Engineer: The target is the lysozyme inhibitor LprI N-terminal domain-containing protein from Solirubrobacter, possibly just one domain of it. The binder is a nanobody, and both chains are numbered sequentially, with no antibody scheme.

Target sequence: MRWCALVLGLIVVGCGGPDREAFVREANTACRDRAAGQEALGALPTDELLDASTKLYEQELARLKALEPPEKDRAAHARWVRANAEVVEAWRRYAADADSRAARERVLVRFDRAAELAGELGLSQCDG

Starting nanobody: QVQLVESGGGLVQAGGSLRLSCAASGRTKIITANGWFRQAPGKEREFVAAIRKNSGSTYYADSVKGRFTISRDNAKNTVYLQMNSLKPEDTAVYYCAAGFPFSLDIGDPGGADYWGQGTQVTVSS

Modelled complex:
Amino acid sequence: MRWCALVLGLIVVGCGGPDREAFVREANTACRDRAAGQEALGALPTDELLDASTKLYEQELARLKALEPPEKDRAAHARWVRANAEVVEAWRRYAADADSRAARERVLVRFDRAAELAGELGLSQCDG
Amino acid sequence: QVQLVESGGGLVQAGGSLRLSCAASGRTKIITANGWFRQAPGKEREFVAAIRKNSGSTYYADSVKGRFTISRDNAKNTVYLQMNSLKPEDTAVYYCAAGFPFSLDIGDPGGADYWGQGTQVTVSS
Repeated sequence: MRWCALVLGLIVVGCGGPDREAFVREANTACRDRAAGQEALGALPTDELLDASTKLYEQELARLKALEPPEKDRAAHARWVRANAEVVEAWRRYAADADSRAARERVLVRFDRAAELAGELGLSQCDG
Repeated sequence: QVQLVESGGGLVQAGGSLRLSCAASGRTKIITANGWFRQAPGKEREFVAAIRKNSGSTYYADSVKGRFTISRDNAKNTVYLQMNSLKPEDTAVYYCAAGFPFSLDIGDPGGADYWGQGTQVTVSS
């Protein structure tokens, strides 16, 4: 992203918006890092696995919120961020009630929705 | 969603070997464990073997321990069941299963989130 600056009465023209290639690269990196972190989790007790997974998705969400999409992708990015917030919430509920099949199924449903939105944005590392 | 497709079933003589394959497609990044179950005619579906994607830890039913080996090719999203020293009592439809690992309990079909169509294994004496 480039900012246009007004300096001492001089007006700078020709400022560009955020670069889509950078947006895609940074989004895919966040999702790849989360997936790699989850794969690196060893044989842990269930409650520790759920807590660690929740933190990985929380860290991912924070990075997705900080992304700067091109103007044309702003609405789709916002929807995708909201869907990922729902994934995090589903993980928190599952971690709080590890025996709940309903809580587990909600994680799967929310993951699928977030993955679908990532696919619509062209984010190959985030679309499941 | 995730689709699972088994292959490699068939008719084999007692003492022989077969290798089953299960190819996974779709949104597979959520899957962190795979398993094999089997169902003989008139019997309940029973656990055979499981593998955790992250750790590679394997688990086997007592009836197959030492004869069957589960393995996973992460690059191909494919799980294998190598079945050696086959017995007539191994005759069954074999099902591939995949799950979210925090809920895929050893020996519990309710821990699986996705199932394949099944492949017939028949062991003749």

What is the site like?

Analyst: Every structure and outcome here is a computed view of the interface, not a laboratory measurement. The site is mostly helical. The target offers a hydrophobic patch around L49, L50, W91, Y94, V107 and L108, with basic R101 and R104 and acidic E39 and D112 nearby. The nanobody starts with CDR3 residues F100 and F102 against that patch, CDR1 near the target's C-terminus, and CDR2 beside target E39.

Engineer: Is a variant with R27->N, S55->R and F102->Y bad news for binding?

Analyst: Yes, predicted binding suffers. Originally, binder R27 lies against target D112, A115, E116 and G128, S55 has no steady partner, and F102 nestles among target L49, L50, S53, W91 and Y94. The variant cannot be placed reliably. Removing a positive charge near acids or adding a hydroxyl to a greasy patch could be responsible.

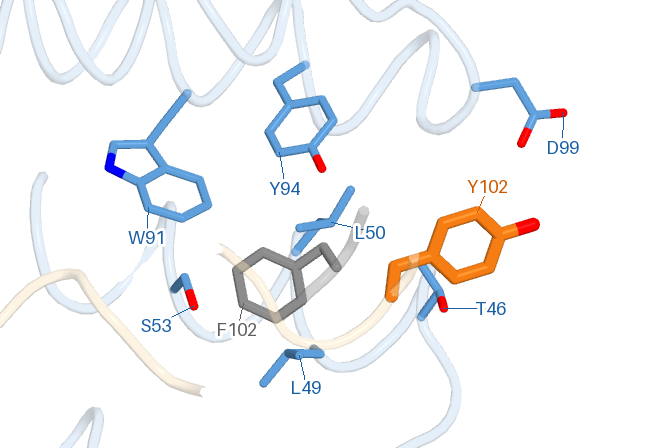
F102->Y near target L49, L50, W91 and Y94, with the old side chain gray, the new one orange and target residues blue. These views use one predicted model apiece and draw its polar contacts as dashes; the discussion ignores those that don't recur across predictions.

Engineer: Does R27->L with F102->I and D113->E retain, exceed or fall short of the running best's binding?

Analyst: It falls short in the prediction, with no dependable pose. Besides losing the arginine and the aromatic ring, it lengthens binder D113, which forms a salt bridge with target R104. Glutamate keeps the charge but may not suit the spacing, though no substitution is tested alone.

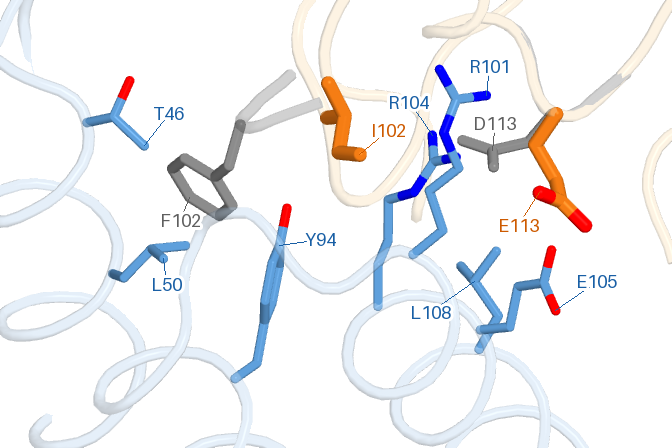
F102->I and D113->E laid onto the earlier pose, near target L50, Y94, R101 and R104.

Engineer: Would it bind better or worse after G26->D, R27->Y, G110->D and D113->S?

Analyst: Worse, as modelled, and the placement is uncertain. Binder G26 only grazes target G128, while G110 hydrogen-bonds through its backbone to target R101. Serine cannot keep D113's salt bridge, and CDR1 turns more negative beside an acidic surface, both plausible costs. The starting design remains the running best.

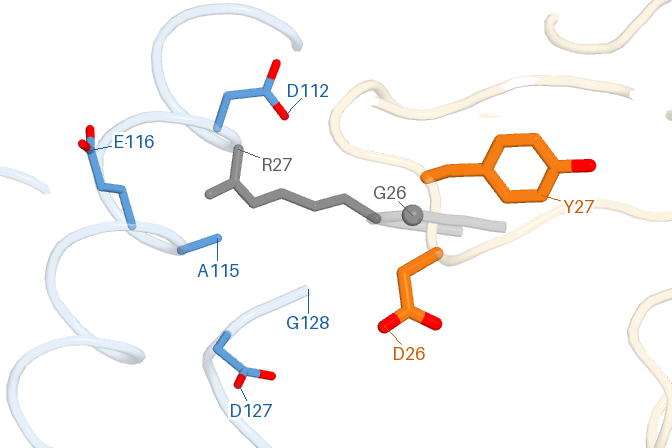
R27->Y and G26->D laid onto the earlier pose, near target D112, E116, D127 and G128.

Engineer: Is L104->D in CDR3 bad news?

Analyst: No, good news: predicted binding rises. The binder's leucine has no steady contact, whereas the aspartate makes a backbone hydrogen bond to target T46, although binder F102 loses contact with target W91. Since the bond uses backbone, the substitution may help by changing how the loop sits. This becomes the running best.

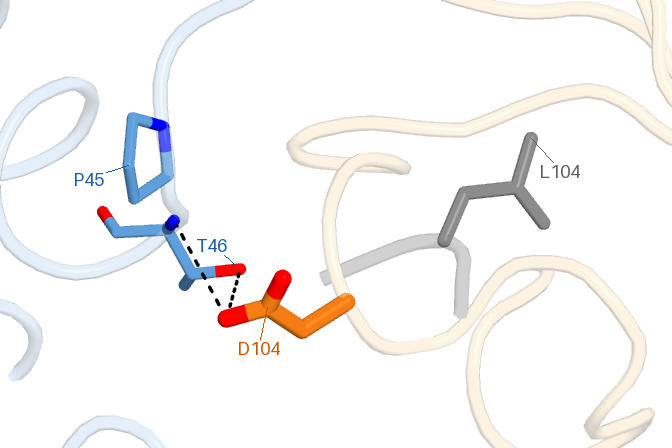
L104->D near target P45 and T46, with the old binder laid onto the new pose.

Engineer: Does N54->D with S57->P, F102->L and Y114->R retain, exceed or fall short of it?

Analyst: It falls far short in the prediction, and no convincing pose emerges. Binder N54 hydrogen-bonds to the backbone of target Q38 and E39, while S57, F102 and Y114 now only brush the target. Aspartate might be repelled by E39, or proline might distort CDR2, but the causes cannot be separated.

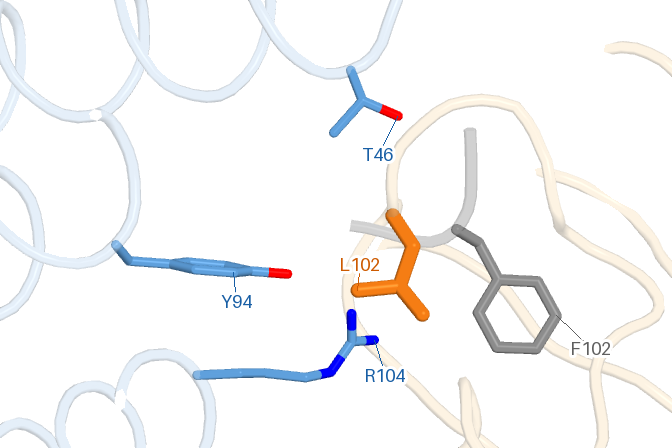
F102->L laid onto the earlier pose, near target T46, Y94 and R104.

Engineer: Better or worse after G26->E, F100->D and Y114->I?

Analyst: Much worse, by prediction, with no trustworthy placement. Binder G26 and Y114 are peripheral, but F100 rests against target W91, Y94, V107 and L108. Putting a charge on that hydrophobic surface is the likeliest problem.

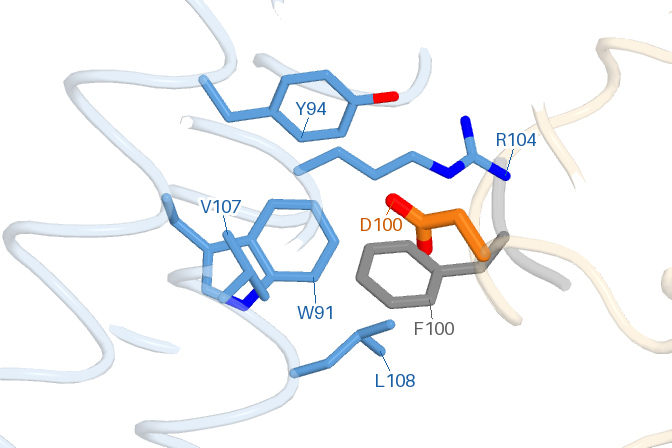
F100->D laid onto the earlier pose, near target W91, Y94, V107 and L108.

Engineer: Is G99->N with F100->R bad news?

Analyst: Yes, predicted binding suffers badly, and the pose is unresolved. Binder G99 has no steady contact to lose. Arginine at 100 would bring charge into the same patch, this time beside target R104. Neither charge seems welcome there, though both come with other substitutions.

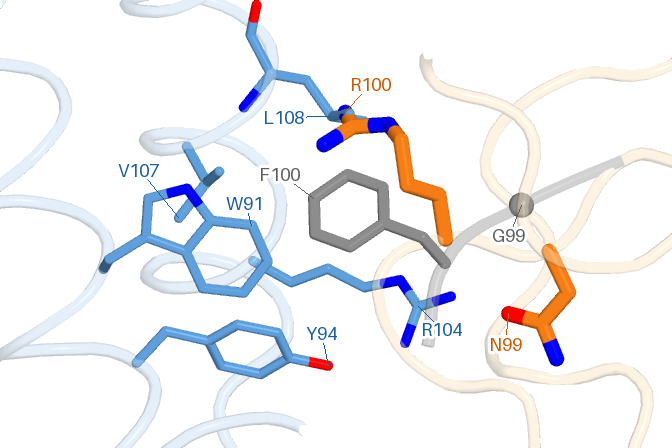
F100->R and G99->N laid onto the earlier pose, near target W91, Y94, R104 and L108.

Engineer: Does F100->G with G111->F retain, exceed or fall short of the running best?

Analyst: It roughly retains the predicted binding. Glycine at 100 merely skims target L108, and binder 111 trades its backbone hydrogen bond to target R104 for a glancing touch. The pose shifts, however, and binder F102 settles against target W91, R104 and V107, perhaps covering for the missing ring. So F100 is not indispensable, but the running best stays unchanged.

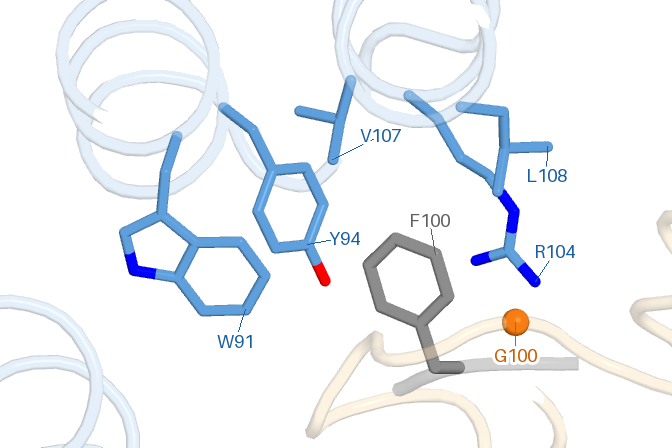
F100->G near target W91, Y94, R104, V107 and L108.

Engineer: Better or worse after F102->N, G111->E and A112->Y?

Analyst: Better, as computed. Binder 102 goes from grazing target R104 to hydrogen-bonding with target T46. Binder E111 keeps the backbone bond to R104 and adds a salt bridge, while Y112 has no steady partner. The pose shifts, and binder F100 loses target V107 and L108. The new polar pairings plausibly outweigh that, and all three substitutions carry forward.

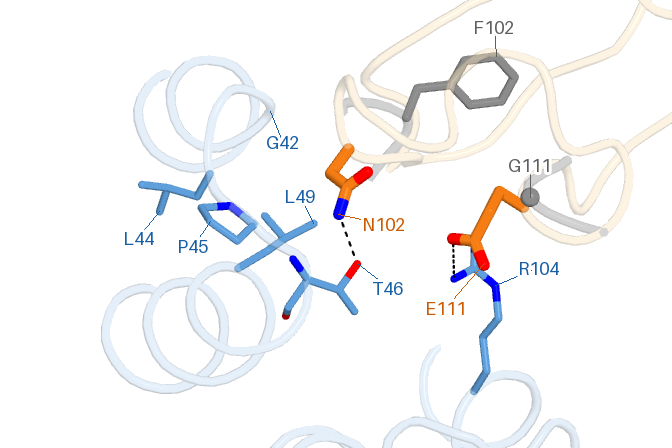
F102->N and G111->E near target L44, T46 and R104, with the old binder laid onto the new pose.

Engineer: Is G26->S with D113->Y bad news?

Analyst: Yes, predicted binding drops sharply, leaving no reliable pose. Binder G26 hardly meets the target, but D113 now forms salt bridges with target R101 and R104. Tyrosine cannot supply that charge, making it the stronger suspect.

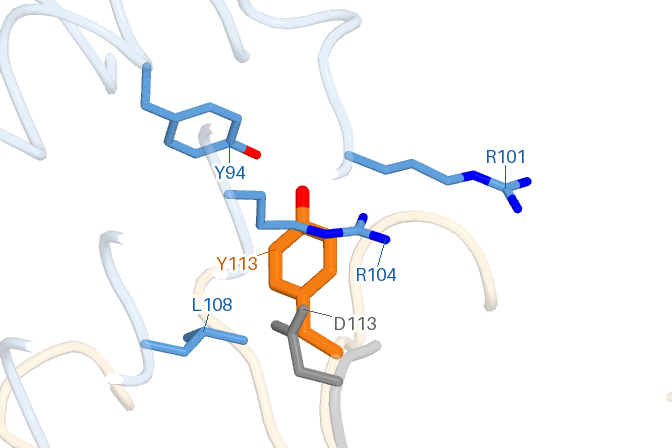
D113->Y near target Y94, R101, R104 and L108.

Engineer: Does N54->S with P101->L retain, exceed or fall short of the running best?

Analyst: It exceeds it in the prediction. Binder 54 stays against target E39. Binder P101 only brushes target G42, whereas leucine reaches target L49, L50, W91, Y94 and R104, which suggests useful hydrophobic burial. The pose also shifts, giving binder K29 a salt bridge with target D127. Both substitutions are kept.

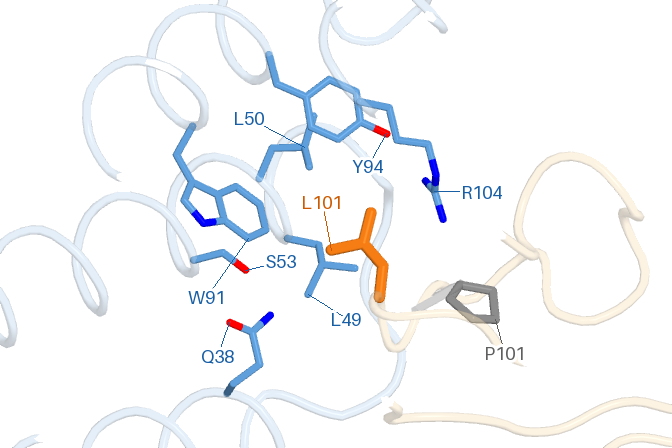
P101->L near target L49, L50, W91 and Y94, with the old binder laid onto the new pose.

Engineer: Better or worse after T32->A, G99->S, P109->E and G110->E?

Analyst: Better, as modelled. Binder S99 gains a hydrogen bond to target R104, and E110 keeps glycine's backbone bond to target R101. Positions 32 and 109 have no steady contact before or after. Binder F100 picks up target F111, though K29's salt bridge goes. Extra negative charge may suit the target's arginines, but the credit is shared, and all four carry forward.

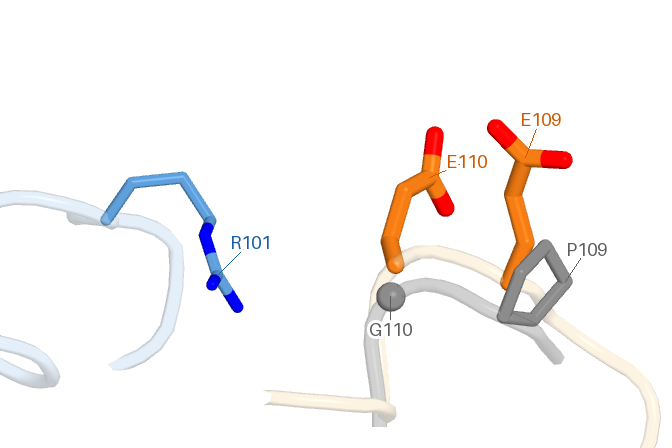
G110->E and P109->E near target R101.

Engineer: Is I30->T in CDR1 bad news?

Analyst: No, predicted binding rises, making this the running best. The binder's isoleucine skims target L108 and G128, and threonine has no steady contact, so local contacts don't explain the gain. It may be indirect: binder K29 regains its salt bridge with target D127 and E111 hydrogen-bonds to target T46, although L101 loses target Y94.

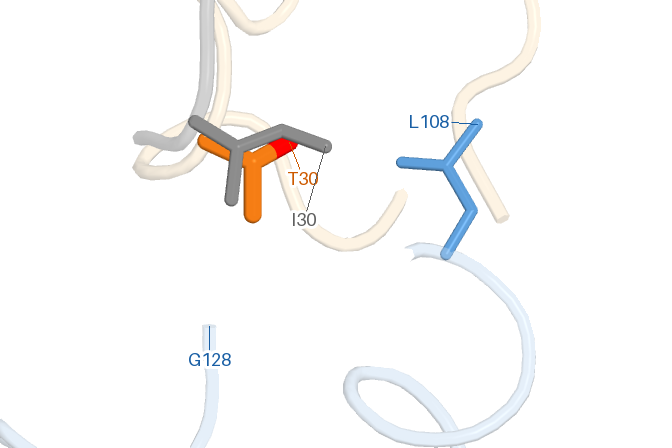
I30->T near target L108 and G128.

Engineer: Does S54->F with L101->F and E111->I retain, exceed or fall short of it?

Analyst: It falls short in the prediction. Binder 54 still meets target E39, and F101 extends leucine's contact with target W91 to L50, Y94, R104 and V107. But isoleucine at 111 loses the salt bridge to target R104 and the hydrogen bond to T46, keeping only the backbone bond. Binder F100 and S103 also lose contacts. The larger ring apparently cannot make up for these losses.

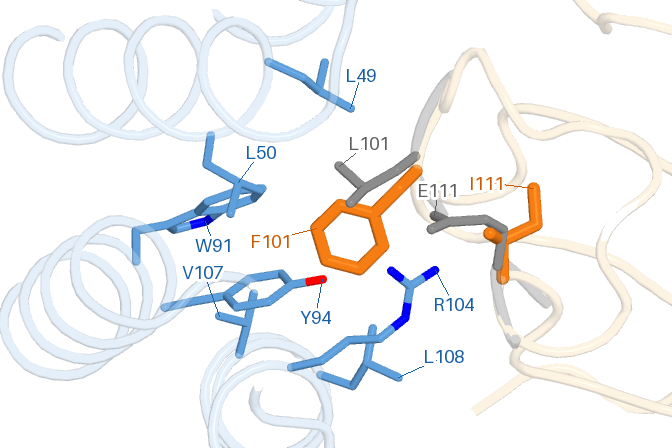
L101->F and E111->I near target L50, W91, Y94 and R104.

Engineer: Better or worse after A32->K, D104->Y and G107->S?

Analyst: Worse, as computed. Binder K32 just reaches target Q38, and 107 stays without a steady partner. Binder D104 lies along target A43, L44 and P45, sharing a backbone hydrogen bond with L44, while tyrosine keeps only a contact with L44. Binder N102, S103 and E111 lose hydrogen bonds too, despite L101 touching more of the patch. The bulky ring may disturb the fit between the loops.

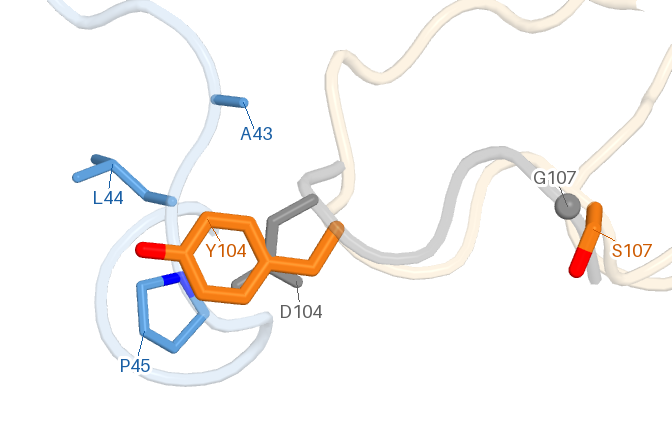
D104->Y and G107->S near target A43, L44 and P45.

Engineer: Which design is best overall?

Analyst: The variant that adds I30->T, which also carries T32->A, N54->S, G99->S, P101->L, F102->N, L104->D, P109->E, G110->E, G111->E and A112->Y. Its interface is confidently modelled, and its predicted binding is far better than the start's.

Final sequence: QVQLVESGGGLVQAGGSLRLSCAASGRTKTIAANGWFRQAPGKEREFVAAIRKSSGSTYYADSVKGRFTISRDNAKNTVYLQMNSLKPEDTAVYYCAASFLNSDDIGDEEEYDYWGQGTQVTVSS

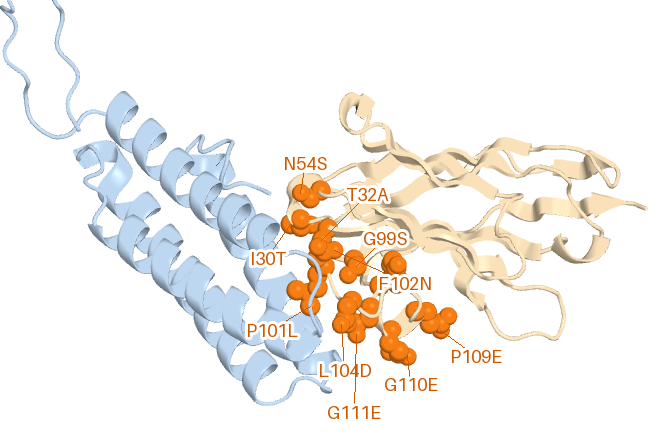
The whole final complex, with the target pale blue, the binder pale orange and side chains that differ from the start as orange spheres.

Engineer: What does this target want from a binder?

Analyst: The predictions favor a CDR3 that combines hydrophobic cover with polar anchors. Binder F100 and L101 cover the patch around target W91. Acidic binder E111 and D113 pair with target R104, D113 also reaches target R101, and S99 adds a hydrogen bond. Compact polar residues at binder 102 to 104 follow the target from G42 to T46, often bonding through backbone. In CDR1, basic R27 and K29 meet target D112 and D127.

They disfavor charge at binder 100, losing the acids at 111 or 113, a bulky hydrophobic residue at 104, and replacing R27. Most of these warnings come from combined substitutions, so they are inferences. Broader hydrophobic contact does not appear to pay when the polar network is lost with it.